Designing an antibody Fv against bacterial ribosomal protein bS16

The target, small ribosomal subunit protein bS16: MVVLRMKRMGRIRRPFYRISAMDKRSPRDGRVIEALGWFDPITTDPEKTINLKAGRIHYWLSVGAQPSETVAALFKKNGIDPKPGPHHAELVDSDKPVSMESAAE

The starting Fv: VH: EVQLQQSGAEVVRSGASVKLSCTASGFTNTRKLYHWVKQRPEKGLEWIGWIFLNILMAYVPKFQGKATMTADTSSNTAYLQLSSLTSEDTAVYYCNAEASEDGEGGDYWGQGTLVTVSA VL: DIVMTQSQKFMSTSVGDRVSITCKASQNVDDDLAWYQQKPGQSPKLMIYSASTRDTGVPDRFTGSGSGTDFTLTISNMQSEDLADYFCQQLDEEPFTFGAGTKLELK

Modelled complex:
């Protein structure tokens, strides 16, 4: 079973989150299957707050991967339906990173 | 000078709600990751969750439904609302912010707000 | 949840002593470990982050060491103003849990 998780990769005082597809049966520091994007909450550049690989996210959702609650909220705020299902299959070819705009100001 | 100023102490009845505030001042960067932390003498420090710009938040599961974090970017204020108060909610509540100032990350704490829940 | 264990709740010490406070994580947290100082009636103050890096303005008598699961905060040449509660916190994985604290007391 594949889950979509957000993991803090930055140090204390410098938060940075990576969004990844991971095998749920692996330990917490287990195998990352695919990097799906990142979230930098304290960047001074609003265009560098978030980056989501939408096509790859749609692929994993299309095959039933389960996002964590926080990742689901992030997807929803960025125009990605967090509910897994085959409806994502026609969106797999989305090629643009998703970035956070006006809400982040 | 950078600081987080929290709202004053609260004495509230069991079953009521309370809304705590944490106002940031002196920051040049408006982007902060706010955390809320609960402290009781016997239970130590408990992390409640984080909020970013009122658009993204994460909660520890035991605080889901108990705590609601919001933020108002125009006033540089983060809020913590506690609902259906019980004696277990009597604690000091801290806001903590991670933010970049002068090109380096920083860790900032408010002074804490005591919430006392009476019968 | 990652459990952070500070095995000693109290430690008796004297001015000038070398004191070591330990913190053990229930799983590997790499170096994503912070140490905080808290005096009565005050908020926590960050002392050490990334296991071994002193925060700005922290005296060099405070040293953090360790990685993975076993961490130590060492205070050399203990001063009276160092009498406080000391907490570790991991920031590797949510929820970002704290140790129960170690209170330094005068002998």
């Amino acid at each position: 079973m594949v889950v979509l998780r957000m993991k803090r990769m930055g140090r204390i005082r410098r938060p940075f989150y990576r969004i990844s597809a991971m095998d749920k049966r692996s330990p917490r520091d287990g195998r990352v299957i695919e990097a799906l994007g990142w979230f930098d909450p304290i960047t001074t550049d609003p265009e560098k707050t978030i980056n989501l690989k939408a096509g790859r996210i749609h692929y994993w959702l299309s095959v039933g991967a389960q996002p964590s609650e926080t990742v689901a909220a992030l997807f929803k705020k960025n125009g990605i339906d967090p509910k897994p299902g085959p409806h994502h299959a026609e969106l797999v070819d989305s090629d643009k990173p998703v970035s956070m705009e006006s809400a982040a100001e | 000078e950078v600081q987080l100023q929290q709202s004053g102490a609260e004495v509230v009845r069991s079953g009521a709600s309370v809304k705590l505030s944490c106002t940031a001042s002196g920051f040049t960067n408006t982007r902060k990751l706010y955390h809320w932390v609960k402290q009781r003498p016997e239970k130590g420090l408990e992390w409640i969750g984080w909020i970013f710009l009122n658009i993204l938040m994460a909660y520890v599961p035991k605080f889901q439904g108990k705590a609601t974090m919001t933020a108002d970017t125009s006033s540089n204020t983060a809020y913590l609302q506690l609902s259906s108060l019980t004696s277990e909610d009597t604690a000091v509540y801290y806001c903590n912010a991670e933010a970049s100032e002068d090109g380096e990350g920083g860790d900032y704490w408010g002074q804490g707000t005591l919430v006392t829940v009476s019968a | 949840d990652i459990v952070m264990t500070q095995s000693q709740k109290f430690m008796s010490t004297s001015v000038g002593d070398r004191v070591s406070i330990t913190c053990k994580a229930s799983q590997n947290v790499d170096d994503d470990l912070a140490w905080y100082q808290q005096k009565p009636g005050q908020s926590p103050k960050l002392m050490i982050y990334s296991a071994s890096t002193r925060d700005t303005g922290v005296p060099d008598r405070f040293t953090g060491s360790g990685s993975g699961t076993d961490f130590t905060l060492t205070i050399s040449n203990m001063q009276s103003e160092d009498l406080a509660d000391y907490f570790c916190q991991q920031l590797d994985e949510e929820p970002f849990t704290f140790g129960a604290g170690t209170k330094l007391e005068l002998k």

The site includes an arginine-rich loop from G10 to P15, strand residues R8, Y17 and F39, a loop around P41, and helical surfaces near T70 and A104. Binder residues are always marked heavy or light, numbered sequentially along each chain, and unmarked residues are the target's. Each variant is compared with the template, the best design so far. All structures and changes in binding here are computed, not measured.

1. Heavy G106F with light Y49D and L91F ranks lower than the starting design. In the template, light Y49 lies against I12 and R13 and hydrogen bonds to R13, light L91 touches I12, and heavy G106 grazes R13. The variant has no reliable pose, so lost tyrosine packing and crowding by the phenylalanines are only possible explanations.

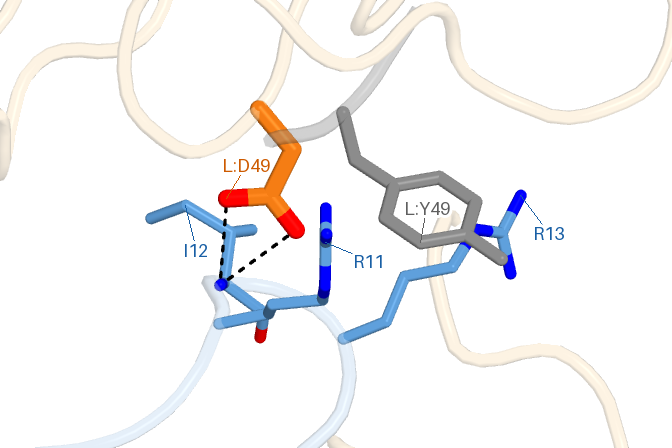
Light Y49D near R11, I12 and R13, with the old side chain gray, the new one orange and target residues blue. Each close-up shows one of several predicted models, with close polar atoms joined by dashes; the text counts only contacts that most of the models share.

2. Heavy F52L and E98S together are predicted to bind far more weakly. Heavy F52 rests on F39, P41 and T49, while heavy E98 forms a salt bridge with R8 and touches P15. No dependable pose emerges, but leucine offers less surface than the ring and serine has no charge to pair with arginine, so either could be costly.

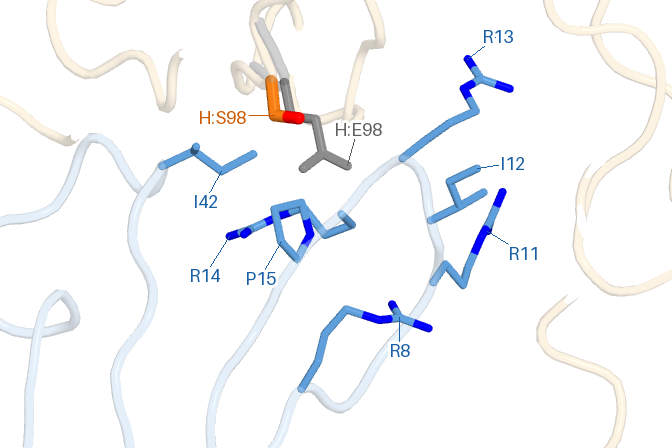
Heavy E98S beside R8 and the loop from R11 to P15.

3. With heavy A99L and light F96I, the ranking is essentially unchanged. Leucine only brushes R13 and I42, as alanine does. Isoleucine gives up the contact light F96 makes with R8, while light E94 gains a hydrogen bond to Y17. The ring's contact seems dispensable, or else is compensated.

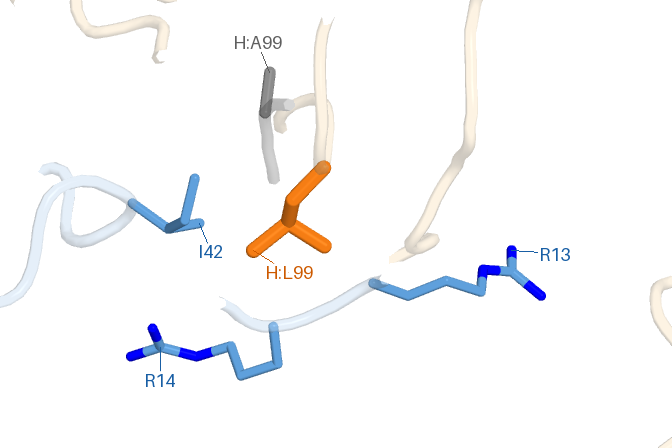
Heavy A99L near R13, R14 and I42.

4. Pairing heavy E98F with light Q27E ranks far lower. The variant cannot be placed with confidence. Light Q27 has no regular target contact to lose, which points to heavy E98: phenylalanine puts a large neutral ring where a carboxylate meets R8. Both variants lacking this salt bridge fare badly, though neither tests it alone.

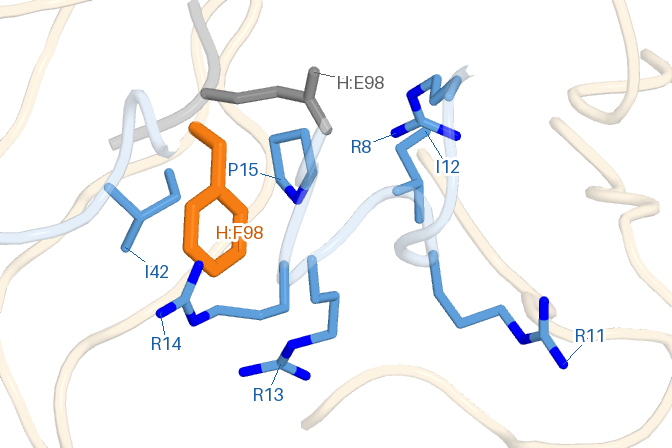
Heavy E98F with R8, R13, P15 and their neighbors.

5. Heavy R31F, A58Q and D107Y give weaker predicted binding. In the template, heavy R31 lies against P46 and hydrogen bonds to T49, heavy A58 skims T70, and heavy D107 contacts R13. Phenylalanine cannot supply arginine's hydrogen bond, but with the new pose uncertain, the loss cannot be assigned to one replacement.

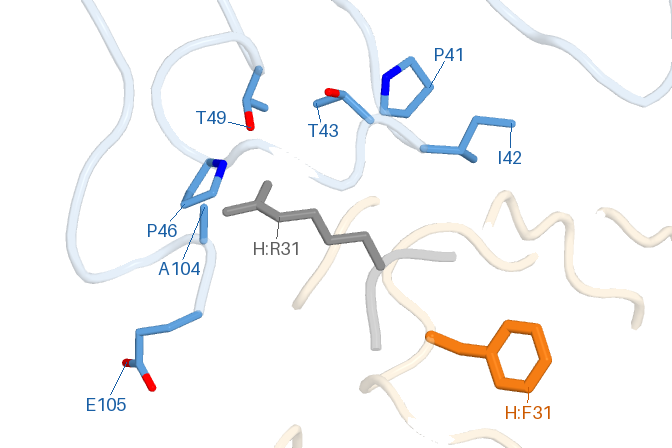
Heavy R31F, laid onto the template's pose, near T43, P46 and T49.

6. The variant carrying heavy G106L with light L33V and S50A ranks lower, again without a trustworthy pose. The old contacts explain little: heavy G106 and light S50 only graze R13 and R11 respectively, and light L33 makes no steady contact. An effect on loop shape or the Fv's internal packing is possible.

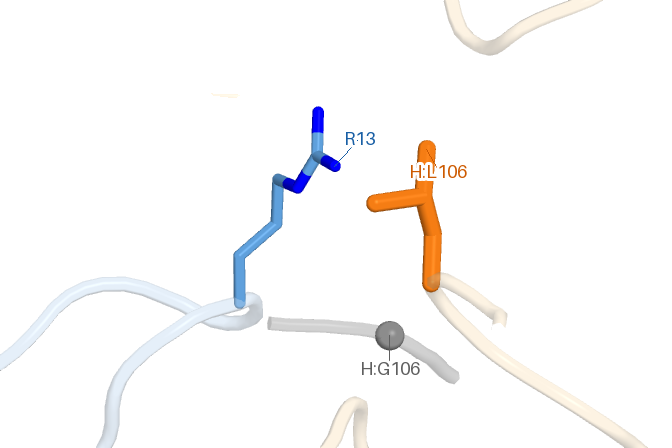
Heavy G106L next to R13.

7. Heavy F52W with light L91Y is predicted to bind more tightly and becomes the template. Tryptophan keeps the contacts with F39, P41 and T49, reaches M100, and hydrogen bonds to the P41 backbone, which phenylalanine's side chain cannot do. Tyrosine retains I12 and adds R11. Heavy E98 also settles against R13, while heavy W50 loses F39, heavy I55 loses M100, and heavy Q64 loses its hydrogen bond to E69. Both larger side chains cover more target, so either may contribute.

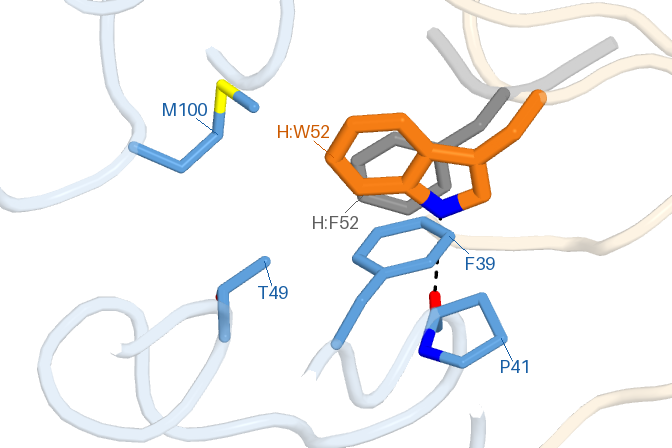
Heavy F52W among F39, P41, T49 and M100.

8. Heavy G105D and light Y49E rank higher, and both are carried forward. Aspartate trades glycine's backbone hydrogen bond to R13 for packing and a salt bridge with R14. Glutamate surrenders the tyrosine's contacts with R11 and R13 and only skims I12, but heavy D107 now forms a salt bridge with R13. Elsewhere, heavy N29 leaves T44, heavy S100 eases off I42, and heavy G106 loses a backbone hydrogen bond to R13. Pairing acids with this positive loop probably outweighs those losses.

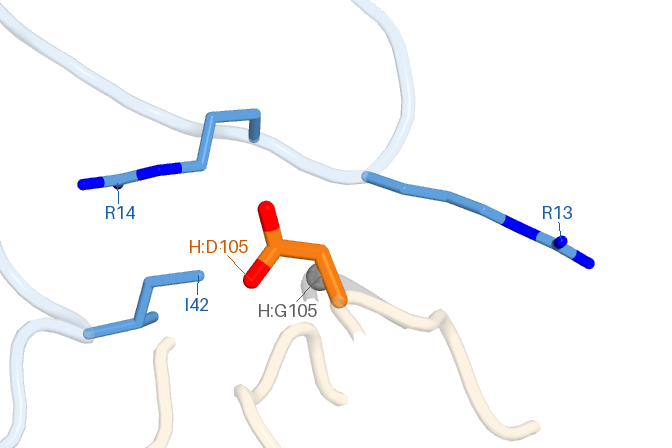
Heavy G105D near R13, R14 and I42.

9. Predicted binding is far weaker with heavy L33Q, heavy L56G and light Y91H. In the template, heavy L33 sits on P15 and P41, heavy L56 on F39, A73 and L74, and light Y91 on R11 and I12. There is no credible new pose to inspect. Making one leucine polar and stripping away the other's side chain plausibly undermines hydrophobic packing in both places.

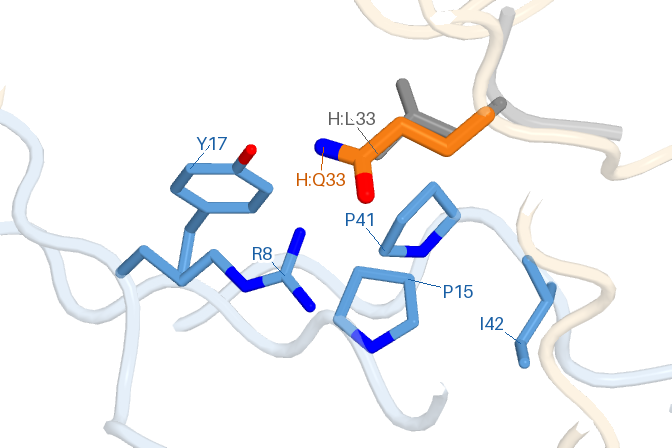
Heavy L33Q, laid onto the template's pose, near P15, Y17 and P41.

10. Heavy S100R, heavy D107F and light D92E rank higher and form the next template. Phenylalanine gives up aspartate's salt bridge but lies against both I12 and R13. Light E49 takes over the pairing with R13, and light L46 gains I12, so the loop gets nonpolar cover while keeping its charge partners. Light E92 just reaches K7, without the old aspartate's close approach to the like-charged D29. Heavy R100 comes near R14, an apparently unfavorable pairing that may simply be tolerated, and heavy W50 loses M6.

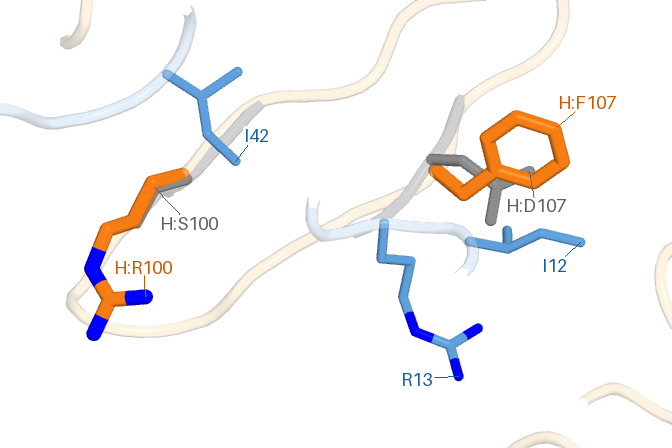
Heavy D107F and S100R with I12, R13 and I42.

11. Combining heavy R31G and A58P with light A34I drops the ranking far below the template. Glycine removes an arginine that by now hydrogen bonds to T49 and the T43 backbone and lies along P46, T49 and A104. The alanines only brush the target, heavy A58 at T70 and light A34 at I12. Losing the arginine is a likely cause, although the pose is unresolved, and proline or the bulkier isoleucine could also distort the Fv.

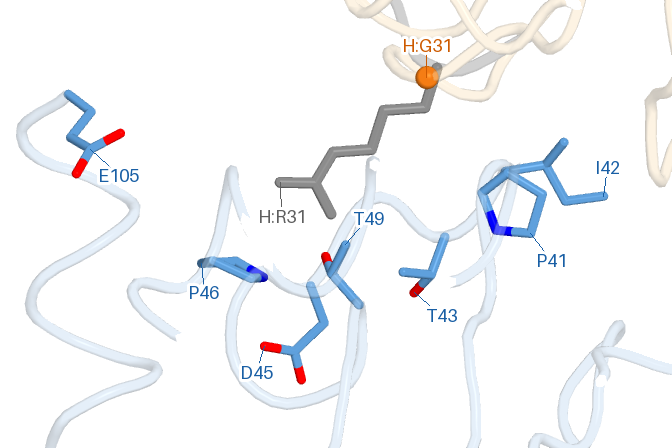
Heavy R31G near T43, P46 and T49.

12. Heavy L53G and A58L leave predicted binding about level. Glycine loses the contact with A104, and leucine touches T70 as lightly as alanine does. Heavy W52 loses M100, while heavy T73 picks up E105. These contacts near the target's C-terminus appear to be exchangeable at little cost.

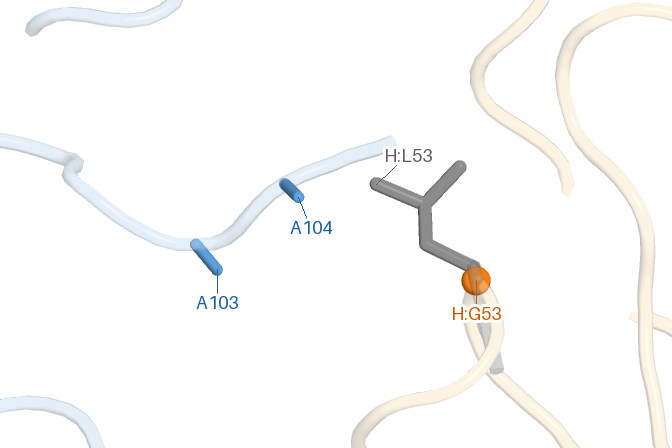
Heavy L53G beside A103 and A104.

13. Heavy G106Q, heavy F107L and light D55Y make no appreciable difference to the ranking. Glutamine still only grazes R13, and leucine keeps R13 but loses I12. Tyrosine replaces light D55's salt bridge to R13 with packing. Heavy D105 gains a backbone hydrogen bond to R13, and heavy W50 regains M6. R13 seems to accept different partners, perhaps because light E49 is still there to balance its charge.

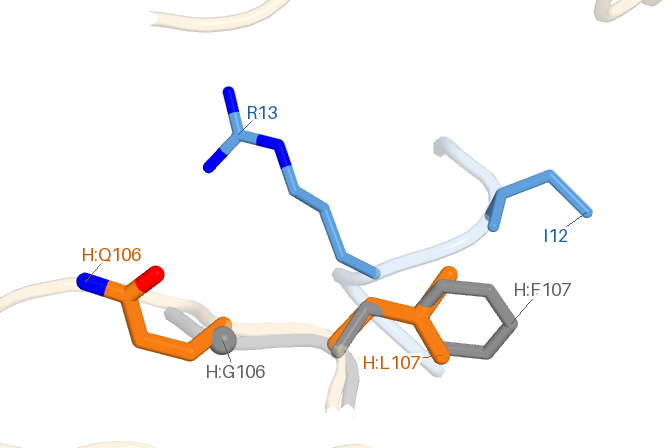
Heavy F107L and G106Q with I12 and R13.

14. With heavy L56R and G106W, the Fv is predicted to bind more weakly. Arginine keeps F39 and L74 and forms a salt bridge with E101, but loses A73. Tryptophan adds bulk while scarcely touching R13. Heavy W50 gains M6 and F39, but heavy R31, W52 and I55 lose A104, M100 and A103 respectively. A charged side chain may suit this hydrophobic patch poorly despite the salt bridge, though the tryptophan could also be responsible.

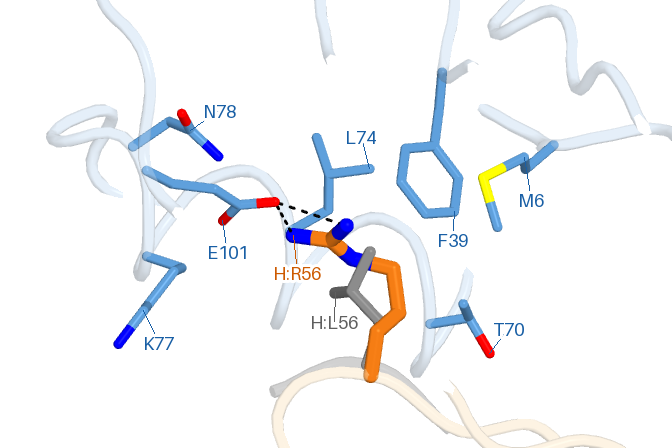
Heavy L56R near F39, L74 and E101.

15. Heavy T30L with light Y91A and F96D ranks about even with the template. Heavy position 30 has no steady contact either way. Alanine keeps I12 but loses R11, and aspartate loses the contact with R8 without forming a salt bridge. Light D31 now pairs with R11, light E94 lies against Y17, and heavy W50 touches M6, while heavy R31 loses A104, heavy I55 loses A103 and light L46 loses I12. Neither light-chain ring appears essential here, possibly because the new contacts compensate.

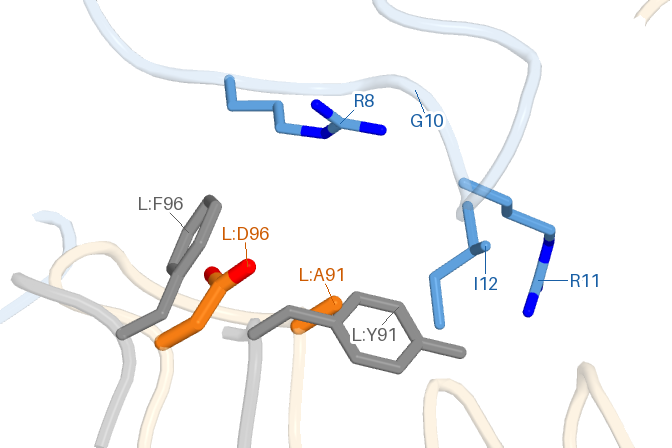
Light Y91A and F96D near R8, G10, R11 and I12.

The best design overall is variant 10, carrying heavy F52W, S100R, G105D and D107F with light Y49E, L91Y and D92E. It ranks far higher than the start, with moderate confidence in its predicted interface.

Its sequences: VH: EVQLQQSGAEVVRSGASVKLSCTASGFTNTRKLYHWVKQRPEKGLEWIGWIWLNILMAYVPKFQGKATMTADTSSNTAYLQLSSLTSEDTAVYYCNAEAREDGEDGFYWGQGTLVTVSA VL: DIVMTQSQKFMSTSVGDRVSITCKASQNVDDDLAWYQQKPGQSPKLMIESASTRDTGVPDRFTGSGSGTDFTLTISNMQSEDLADYFCQQYEEEPFTFGAGTKLELK

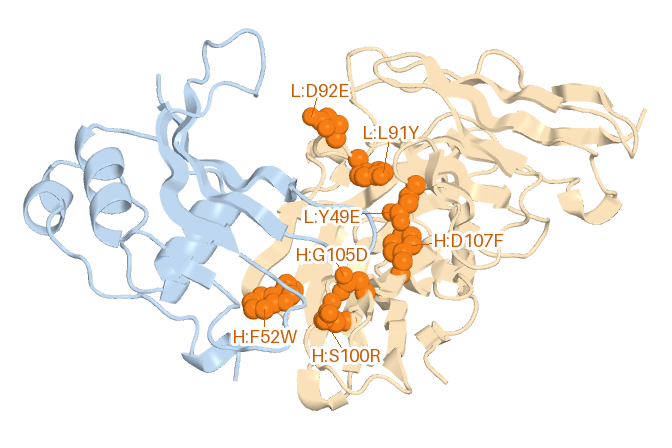
The final complex, with the target pale blue, the binder pale orange and side chains that differ from the start as orange spheres.

The predictions favor acids facing the target's arginines: heavy E98 at R8, heavy D105 at R14, and light E49 with light D55 at R13. They also favor nonpolar cover for I12 and R13 from heavy position 107, where phenylalanine is retained and leucine is tolerated. On the neighboring surface, the preferred arrangement has heavy W52 against F39 and P41 with a hydrogen bond to the P41 backbone, heavy L33 on P15 and P41, heavy L56 on F39, A73 and L74, and heavy R31 hydrogen bonding to T43 and T49. Heavy 53 and 99 and light 96 look more forgiving.

The changes to avoid, going by the predictions, are removing the charge at heavy 98, replacing heavy R31, making heavy 33 or 56 polar or very small, and putting a large hydrophobic side chain at heavy 106. Every variant combines replacements, so these preferences are inferences about individual positions.